# A minibinder against an immunoglobulin I-set domain

The target was an immunoglobulin I-set domain protein from Metastrongylidae.

Target sequence: MDLVVITSPSIQPEKLNITAELRKTVVLPCDAIGIPEPVISWVKAPSNRIEPNEKYQFIGTSLAVRNVLPTDTGFYHCIAKSEAGQAIGYRHLLVDSEFEDADPSYIYTTR

Starting binder sequence: DLRPIADFFDRLSEAFERLRDEPLEAPRRAMEELLREFRRRNPGVSARQFAQLRRAAHRLFPFEAASRQ

Every structure and outcome described here was predicted by computation, not measured.

## Where helices 1 and 3 meet the target

The first step combined L2M and R59K. Leu2, on the binder's helix 1, had packed against the target's Val27 and Pro29, while Arg59, on helix 3, had hydrogen-bonded to the target's Gln57. What the pair did to predicted binding was weaken it, and the starting sequence remained the working design, the best so far and the base for the next step. The variant could not be placed reliably on the target. Methionine is more flexible than leucine and lysine offers fewer hydrogen-bond donors than arginine, so either might have loosened the fit.

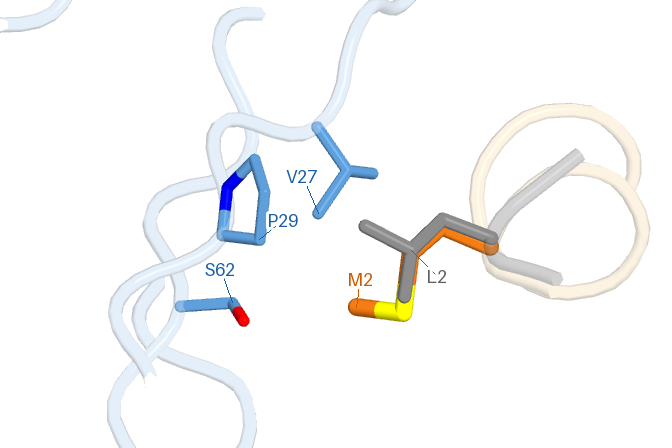
L2M beside the target's Val27, Pro29 and Ser62, with the old side chain in gray, the new one in orange and target residues in blue. Here and below, any dashes link polar atoms that lie close in one sampled model; some don't hold up in repeat predictions, and the text doesn't count them.

Next came D10E and L60Y. Asp10, on helix 1, had rested against the target's Lys24 and Thr25, hydrogen-bonding to both the backbone and the side chain of Thr25. Leu60, on helix 3, had packed against the target's Glu54, Gln57 and Arg66. With both mutations in place, predicted binding fell steeply, and no dependable pose emerged. Each enlarged a side chain already touching the target, which could have displaced a carboxylate from its partners or crowded the leucine's site.

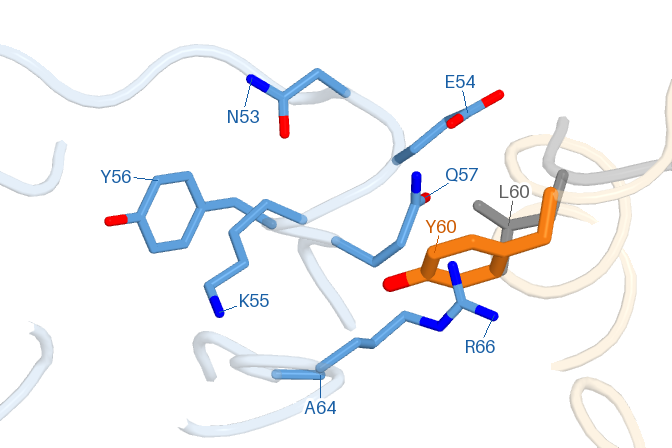
L60Y laid onto the earlier design's pose, near the target's Glu54, Gln57 and Arg66.

F9Y added a hydroxyl to a helix 1 ring that had lain among the target's Thr25, Gln57, Ile59, Ala64 and Arg66. The variant was predicted to associate far less readily than the working design, and its position on the target was uncertain. Since nothing else changed, the likely explanation was that this site had no room, or no suitable partner, for a polar group at the ring's tip.

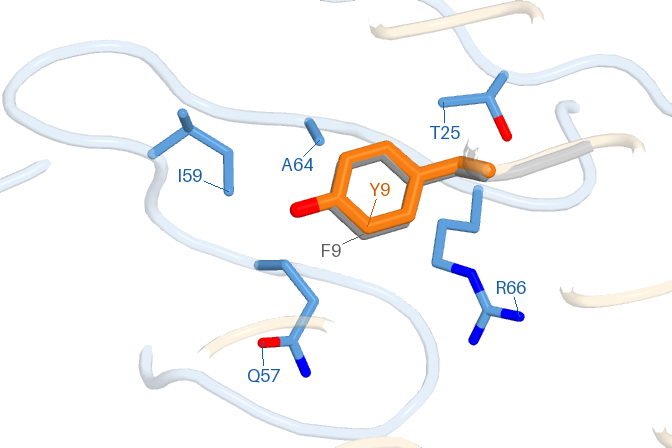
F9Y laid onto the earlier design's pose, among the target's Thr25, Gln57, Ile59, Ala64 and Arg66.

A6M and D10Y altered neighboring turns of helix 1, where Ala6 had touched the target's Thr25 and Asp10 had hydrogen-bonded to it. The variant was predicted to bind much worse. Its contacts could not be established, but two bulky groups may have held the helix away from Thr25, and tyrosine lacks the carboxylate that had made the bonds.

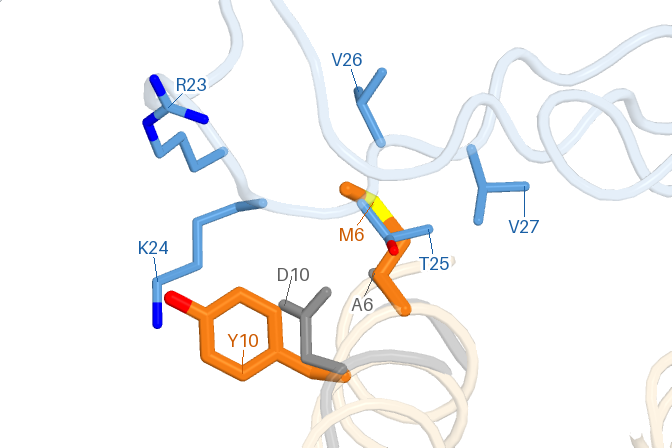
D10Y and A6M laid onto the earlier design's pose, along the target's Arg23 to Val27.

## The binder surface facing Gln57

The following step paired R40A with L60Y. Arg40, on the binder's helix 2, had made no lasting contact with the target, whereas Leu60 had sat against the target's Glu54, Gln57 and Arg66. The effect on predicted binding was to weaken it greatly, leaving no trustworthy pose. A second loss involving Tyr60 cast suspicion on the ring's bulk, although the mutation was never tested alone.

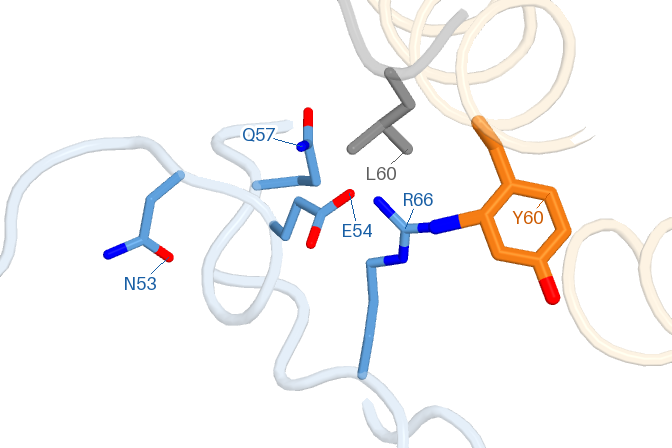
L60Y near the target's Asn53, Glu54, Gln57 and Arg66.

R59N and L60Q put amides in place of the binder's arginine that had bonded to the target's Gln57 and the leucine that had packed beside it. With these in place, predicted binding dropped sharply, and the complex was poorly defined. Asparagine may have been too short to keep the bond, and glutamine too polar to replace the leucine.

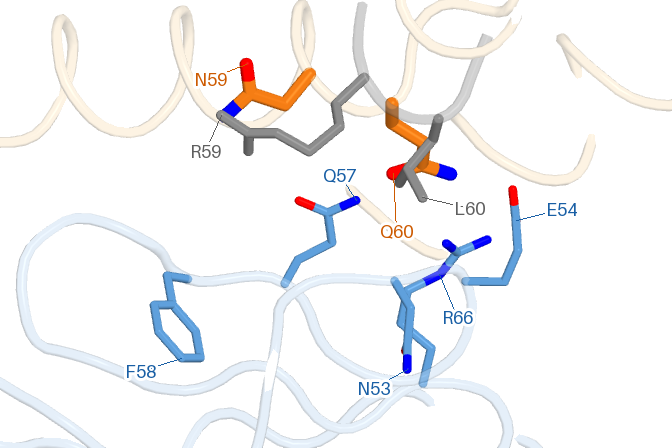
L60Q and R59N near the target's Glu54, Gln57, Phe58 and Arg66.

I5L and R59V were then tried together. The binder's Ile5 had packed on the target's strand residues Val27 and Ile59, and its Arg59 had bonded to the target's Gln57. This variant was expected to associate much less readily, and it found no reliable placement. Leucine branches differently from isoleucine, while valine cannot hydrogen-bond through its side chain and favors helices less than arginine. Which difference mattered was unresolved.

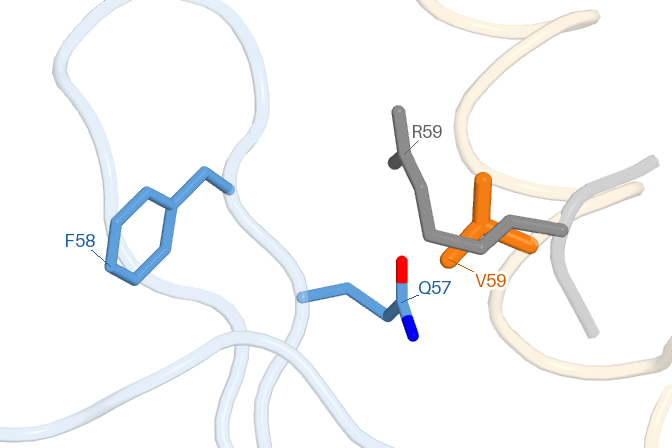
R59V laid onto the earlier design's pose, near the target's Gln57 and Phe58.

L60N changed only the binder's leucine lying against the target's Glu54, Gln57 and Arg66. The variant was predicted to bind far worse, again without a credible pose. Asparagine is close to leucine in size, so polarity or its poorer fit to a helix was the likelier cause. Even charged and polar target residues have hydrocarbon stems on which a leucine can pack.

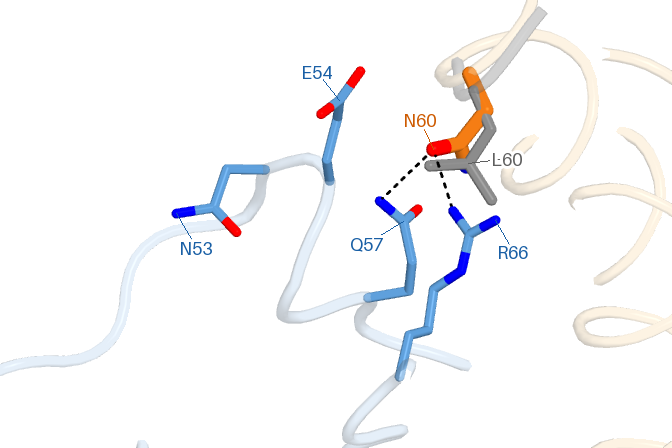
L60N near the target's Asn53, Glu54, Gln57 and Arg66.

## The loops at Thr25, Pro29 and Gly60

D10N removed the charge from the binder's aspartate that had touched the target's Lys24 and bonded to Thr25. What this did to predicted binding was weaken it, and the pose became uncertain. The shape was almost unchanged, which suggested that the carboxylate itself mattered, as a strong hydrogen-bond acceptor and perhaps as a complement to the nearby lysine.

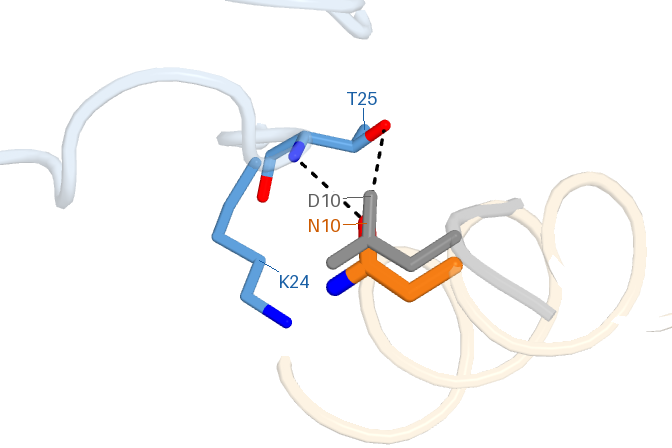
D10N beside the target's Lys24 and Thr25.

Q52E introduced a charge on helix 3, where Gln52 had only grazed the target's Ile59 and Gly60. With it in place, predicted binding rose, and the variant became the working design. The binder's Glu52 now hydrogen-bonded to the backbone of the target's Gly60. Glycine leaves its backbone accessible, and a carboxylate accepts hydrogen bonds more strongly than an amide, which probably turned a marginal contact into a useful one.

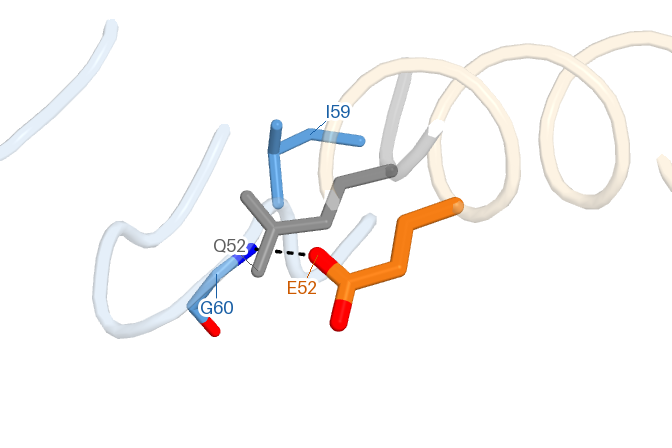
Q52E beside the target's Ile59 and Gly60.

L2Q placed a polar group where the binder's Leu2 had covered the target's Val27 and Pro29. The variant was predicted to associate far less readily than the working design. Gln2 still touched the valine but no longer packed on the proline. Both target residues are nonpolar, so the amide probably made a poor cover for them.

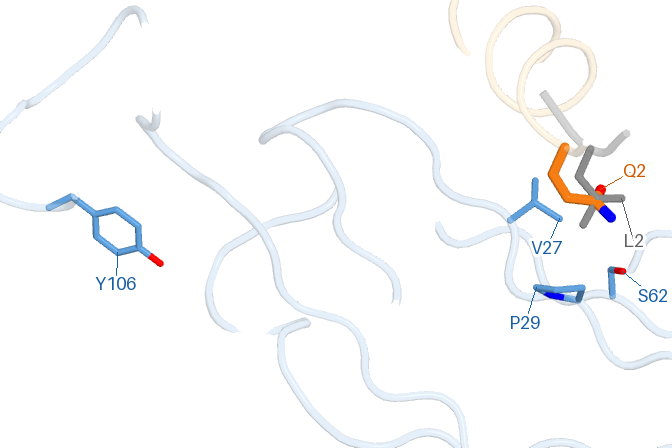
L2Q near the target's Val27, Pro29, Ser62 and Tyr106.

## The strands around Gln57 and Ile59

F9S and E64K came next. The binder's Phe9 had spanned the target's Thr25, Gln57, Ile59, Ala64 and Arg66, and its Glu64, on helix 3, had formed a salt bridge with that same arginine. The variant was predicted to bind much worse and gave no dependable complex. Serine would leave the ring's site largely empty and lysine would set one positive charge against another, so either could account for the loss.

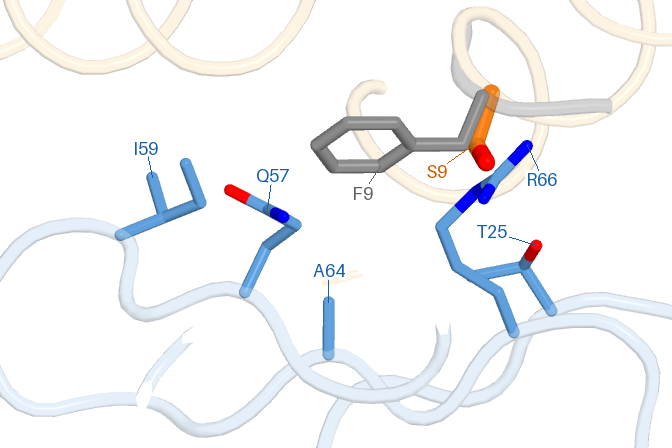
F9S laid onto the earlier design's pose, among the target's Thr25, Gln57, Ile59, Ala64 and Arg66.

I5F and A56L enlarged two binder side chains. Ile5 had touched the target's Val27 and Ile59, and Ala56, on helix 3, had packed against the target's Gln57. Their joint effect was to weaken predicted binding severely, and the pose was indeterminate. An alanine in contact with its partner often marks a close approach, so leucine may not have fitted, though a contribution from Phe5 could not be excluded.

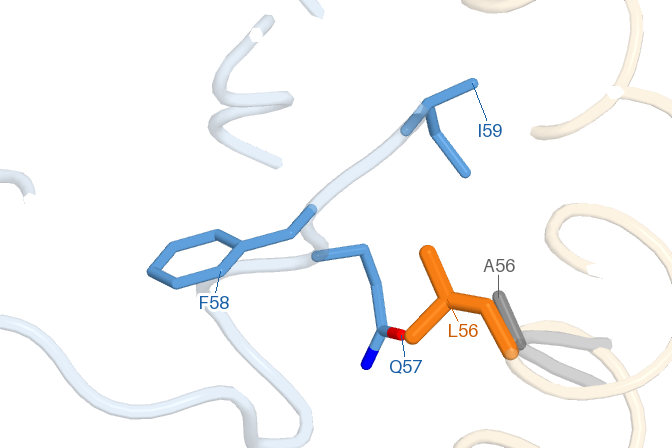
A56L laid onto the earlier design's pose, beside the target's Gln57, Phe58 and Ile59.

D7R and A56R replaced the binder's Asp7, which had no persistent target contact, and the alanine facing the target's Gln57. With the two arginines in place, predicted binding fell a long way, and no reliable placement was found. Both a nonpolar and a charged replacement of Ala56 had now accompanied large losses. Lack of space was a plausible common cause, although neither was tested alone.

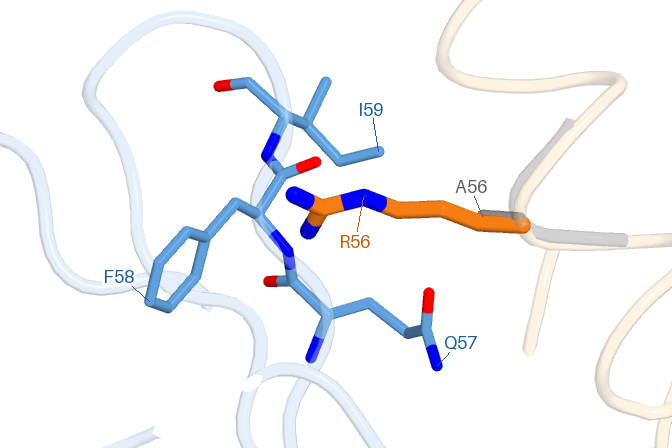
A56R laid onto the earlier design's pose, beside the target's Gln57, Phe58 and Ile59.

## The periphery and the loop from Pro52 to Glu54

R3Q, on helix 1, and S67L, on helix 3, changed binder residues that had no steady hold on the target. The variant was predicted to associate far more readily and became the working design, retaining Q52E. Neither new side chain made a lasting contact, but others shifted. The binder's Glu52 exchanged its backbone hydrogen bond for packing on the target's Ile59 and Gly60, and the binder's Arg59 came to rest on the target's Pro52. The binder's Phe9 and Ala56 lost contact with the target's Arg66 and Gln57, respectively. These shifts did not clearly explain the gain, and neither mutation could be credited alone.

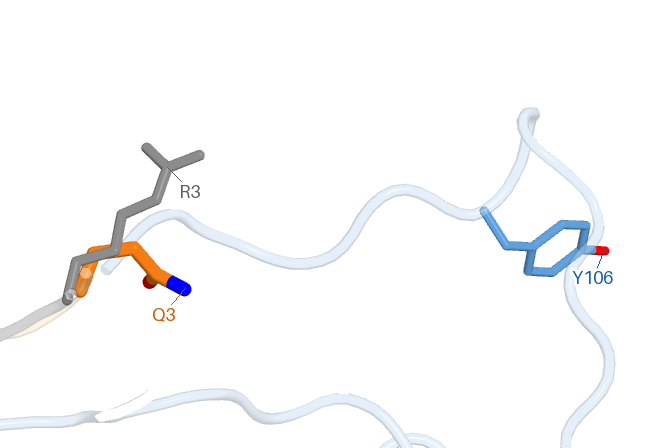
R3Q with the target's Tyr106.

S13Q and F63T followed. Ser13, on helix 1, had hydrogen-bonded to the target's Arg66, and Phe63, on helix 3, had packed against the target's Asn53 and Glu54. The variant was predicted to bind worse. Gln13 kept a bond to the arginine, whereas Thr63 made no stable contact. Elsewhere, the binder's Phe9, Glu52 and Ala56 reverted to their earlier contacts, and its Arg59 lost a hydrogen bond to the backbone of the target's Phe58. Losing the ring's cover of the loop was the most apparent explanation, but it was not isolated.

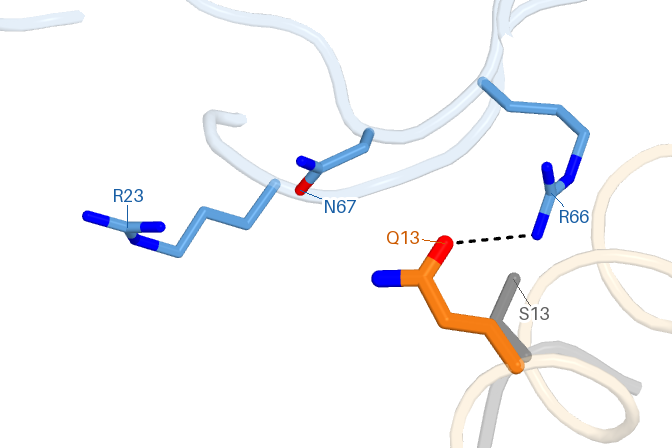
S13Q near the target's Arg23, Arg66 and Asn67.

L60Q was now tried alone, at the binder's leucine that still packed on the target's Glu54, Gln57 and Arg66. What it did to predicted binding was weaken it drastically, leaving the pose undefined. Glutamine suits helices well, so this result, together with L60N, pointed to a need for nonpolar packing.

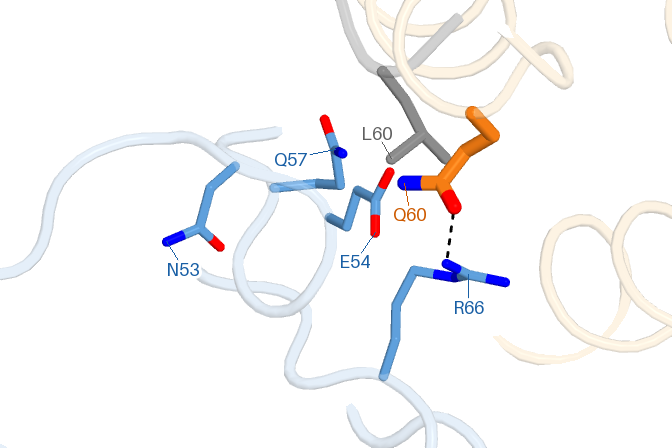
L60Q near the target's Asn53, Glu54, Gln57 and Arg66.

I5Y was combined with R59I. The binder's Ile5 had packed on the target's Val27 and Ile59, while its Arg59 had lain on the target's Pro52 and bonded to the backbone of Phe58. With the pair in place, predicted binding rose, and the variant became the working design. Tyr5 packed on the target's Ile59 but not Val27, and the binder's new Ile59 only brushed the target's Pro52 and Gln57. The contacts did not account for the gain, nor could it be assigned to either mutation. It did suggest that Arg59 was dispensable in this setting, and that earlier losses involving positions 5 and 59 may have owed much to the accompanying mutations.

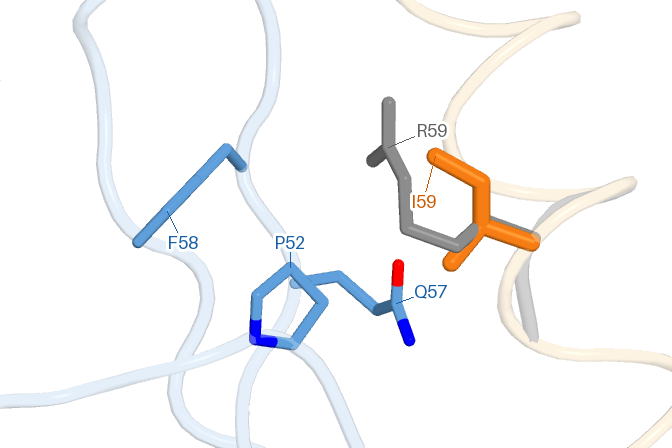
R59I near the target's Pro52, Gln57 and Phe58.

## The interface as a whole

The best design carried R3Q, I5Y, Q52E, R59I and S67L. It was predicted to bind far better than the starting sequence, with a confidently modelled interface.

Final binder sequence: DLQPYADFFDRLSEAFERLRDEPLEAPRRAMEELLREFRRRNPGVSARQFAELRRAAHILFPFEAALRQ

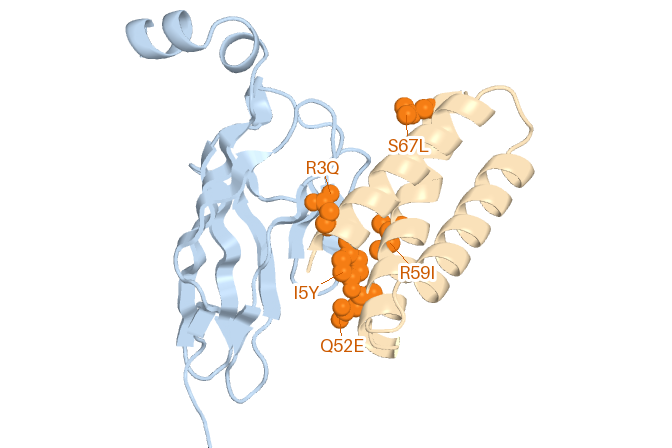
The final complex, with the target in pale blue, the binder in pale orange and the side chains that differ from the start as orange spheres.

The predictions favored a binder that presented helices 1 and 3 to the target and kept three nonpolar anchors. These were Leu2 on the target's Val27 and Pro29, Phe9 in the site lined by the target's Thr25, Gln57, Ile59, Ala64 and Arg66, and Leu60 against the target's Glu54, Gln57 and Arg66. A single mutation adding polarity at any of them sharply lowered predicted binding.

Acidic binder side chains were favored over their amides at position 10, facing the target's Lys24 and Thr25, and at position 52, beside the target's Ile59 and Gly60. In the final model, the binder's Glu64 and Ser13 engaged the target's Arg66, its Arg48 formed a salt bridge with the target's Glu37, and its Phe63 covered the target's Pro52 to Glu54, though none was tested alone.

On the weaker evidence of paired mutations, the predictions favored small residues at binder positions 6 and 56, Gln3 together with Leu67, and Tyr5 together with Ile59. They argued against polar groups at the three anchors and, less firmly, against bulk near the target's Thr25 and Gln57 or a positive charge facing its Arg66.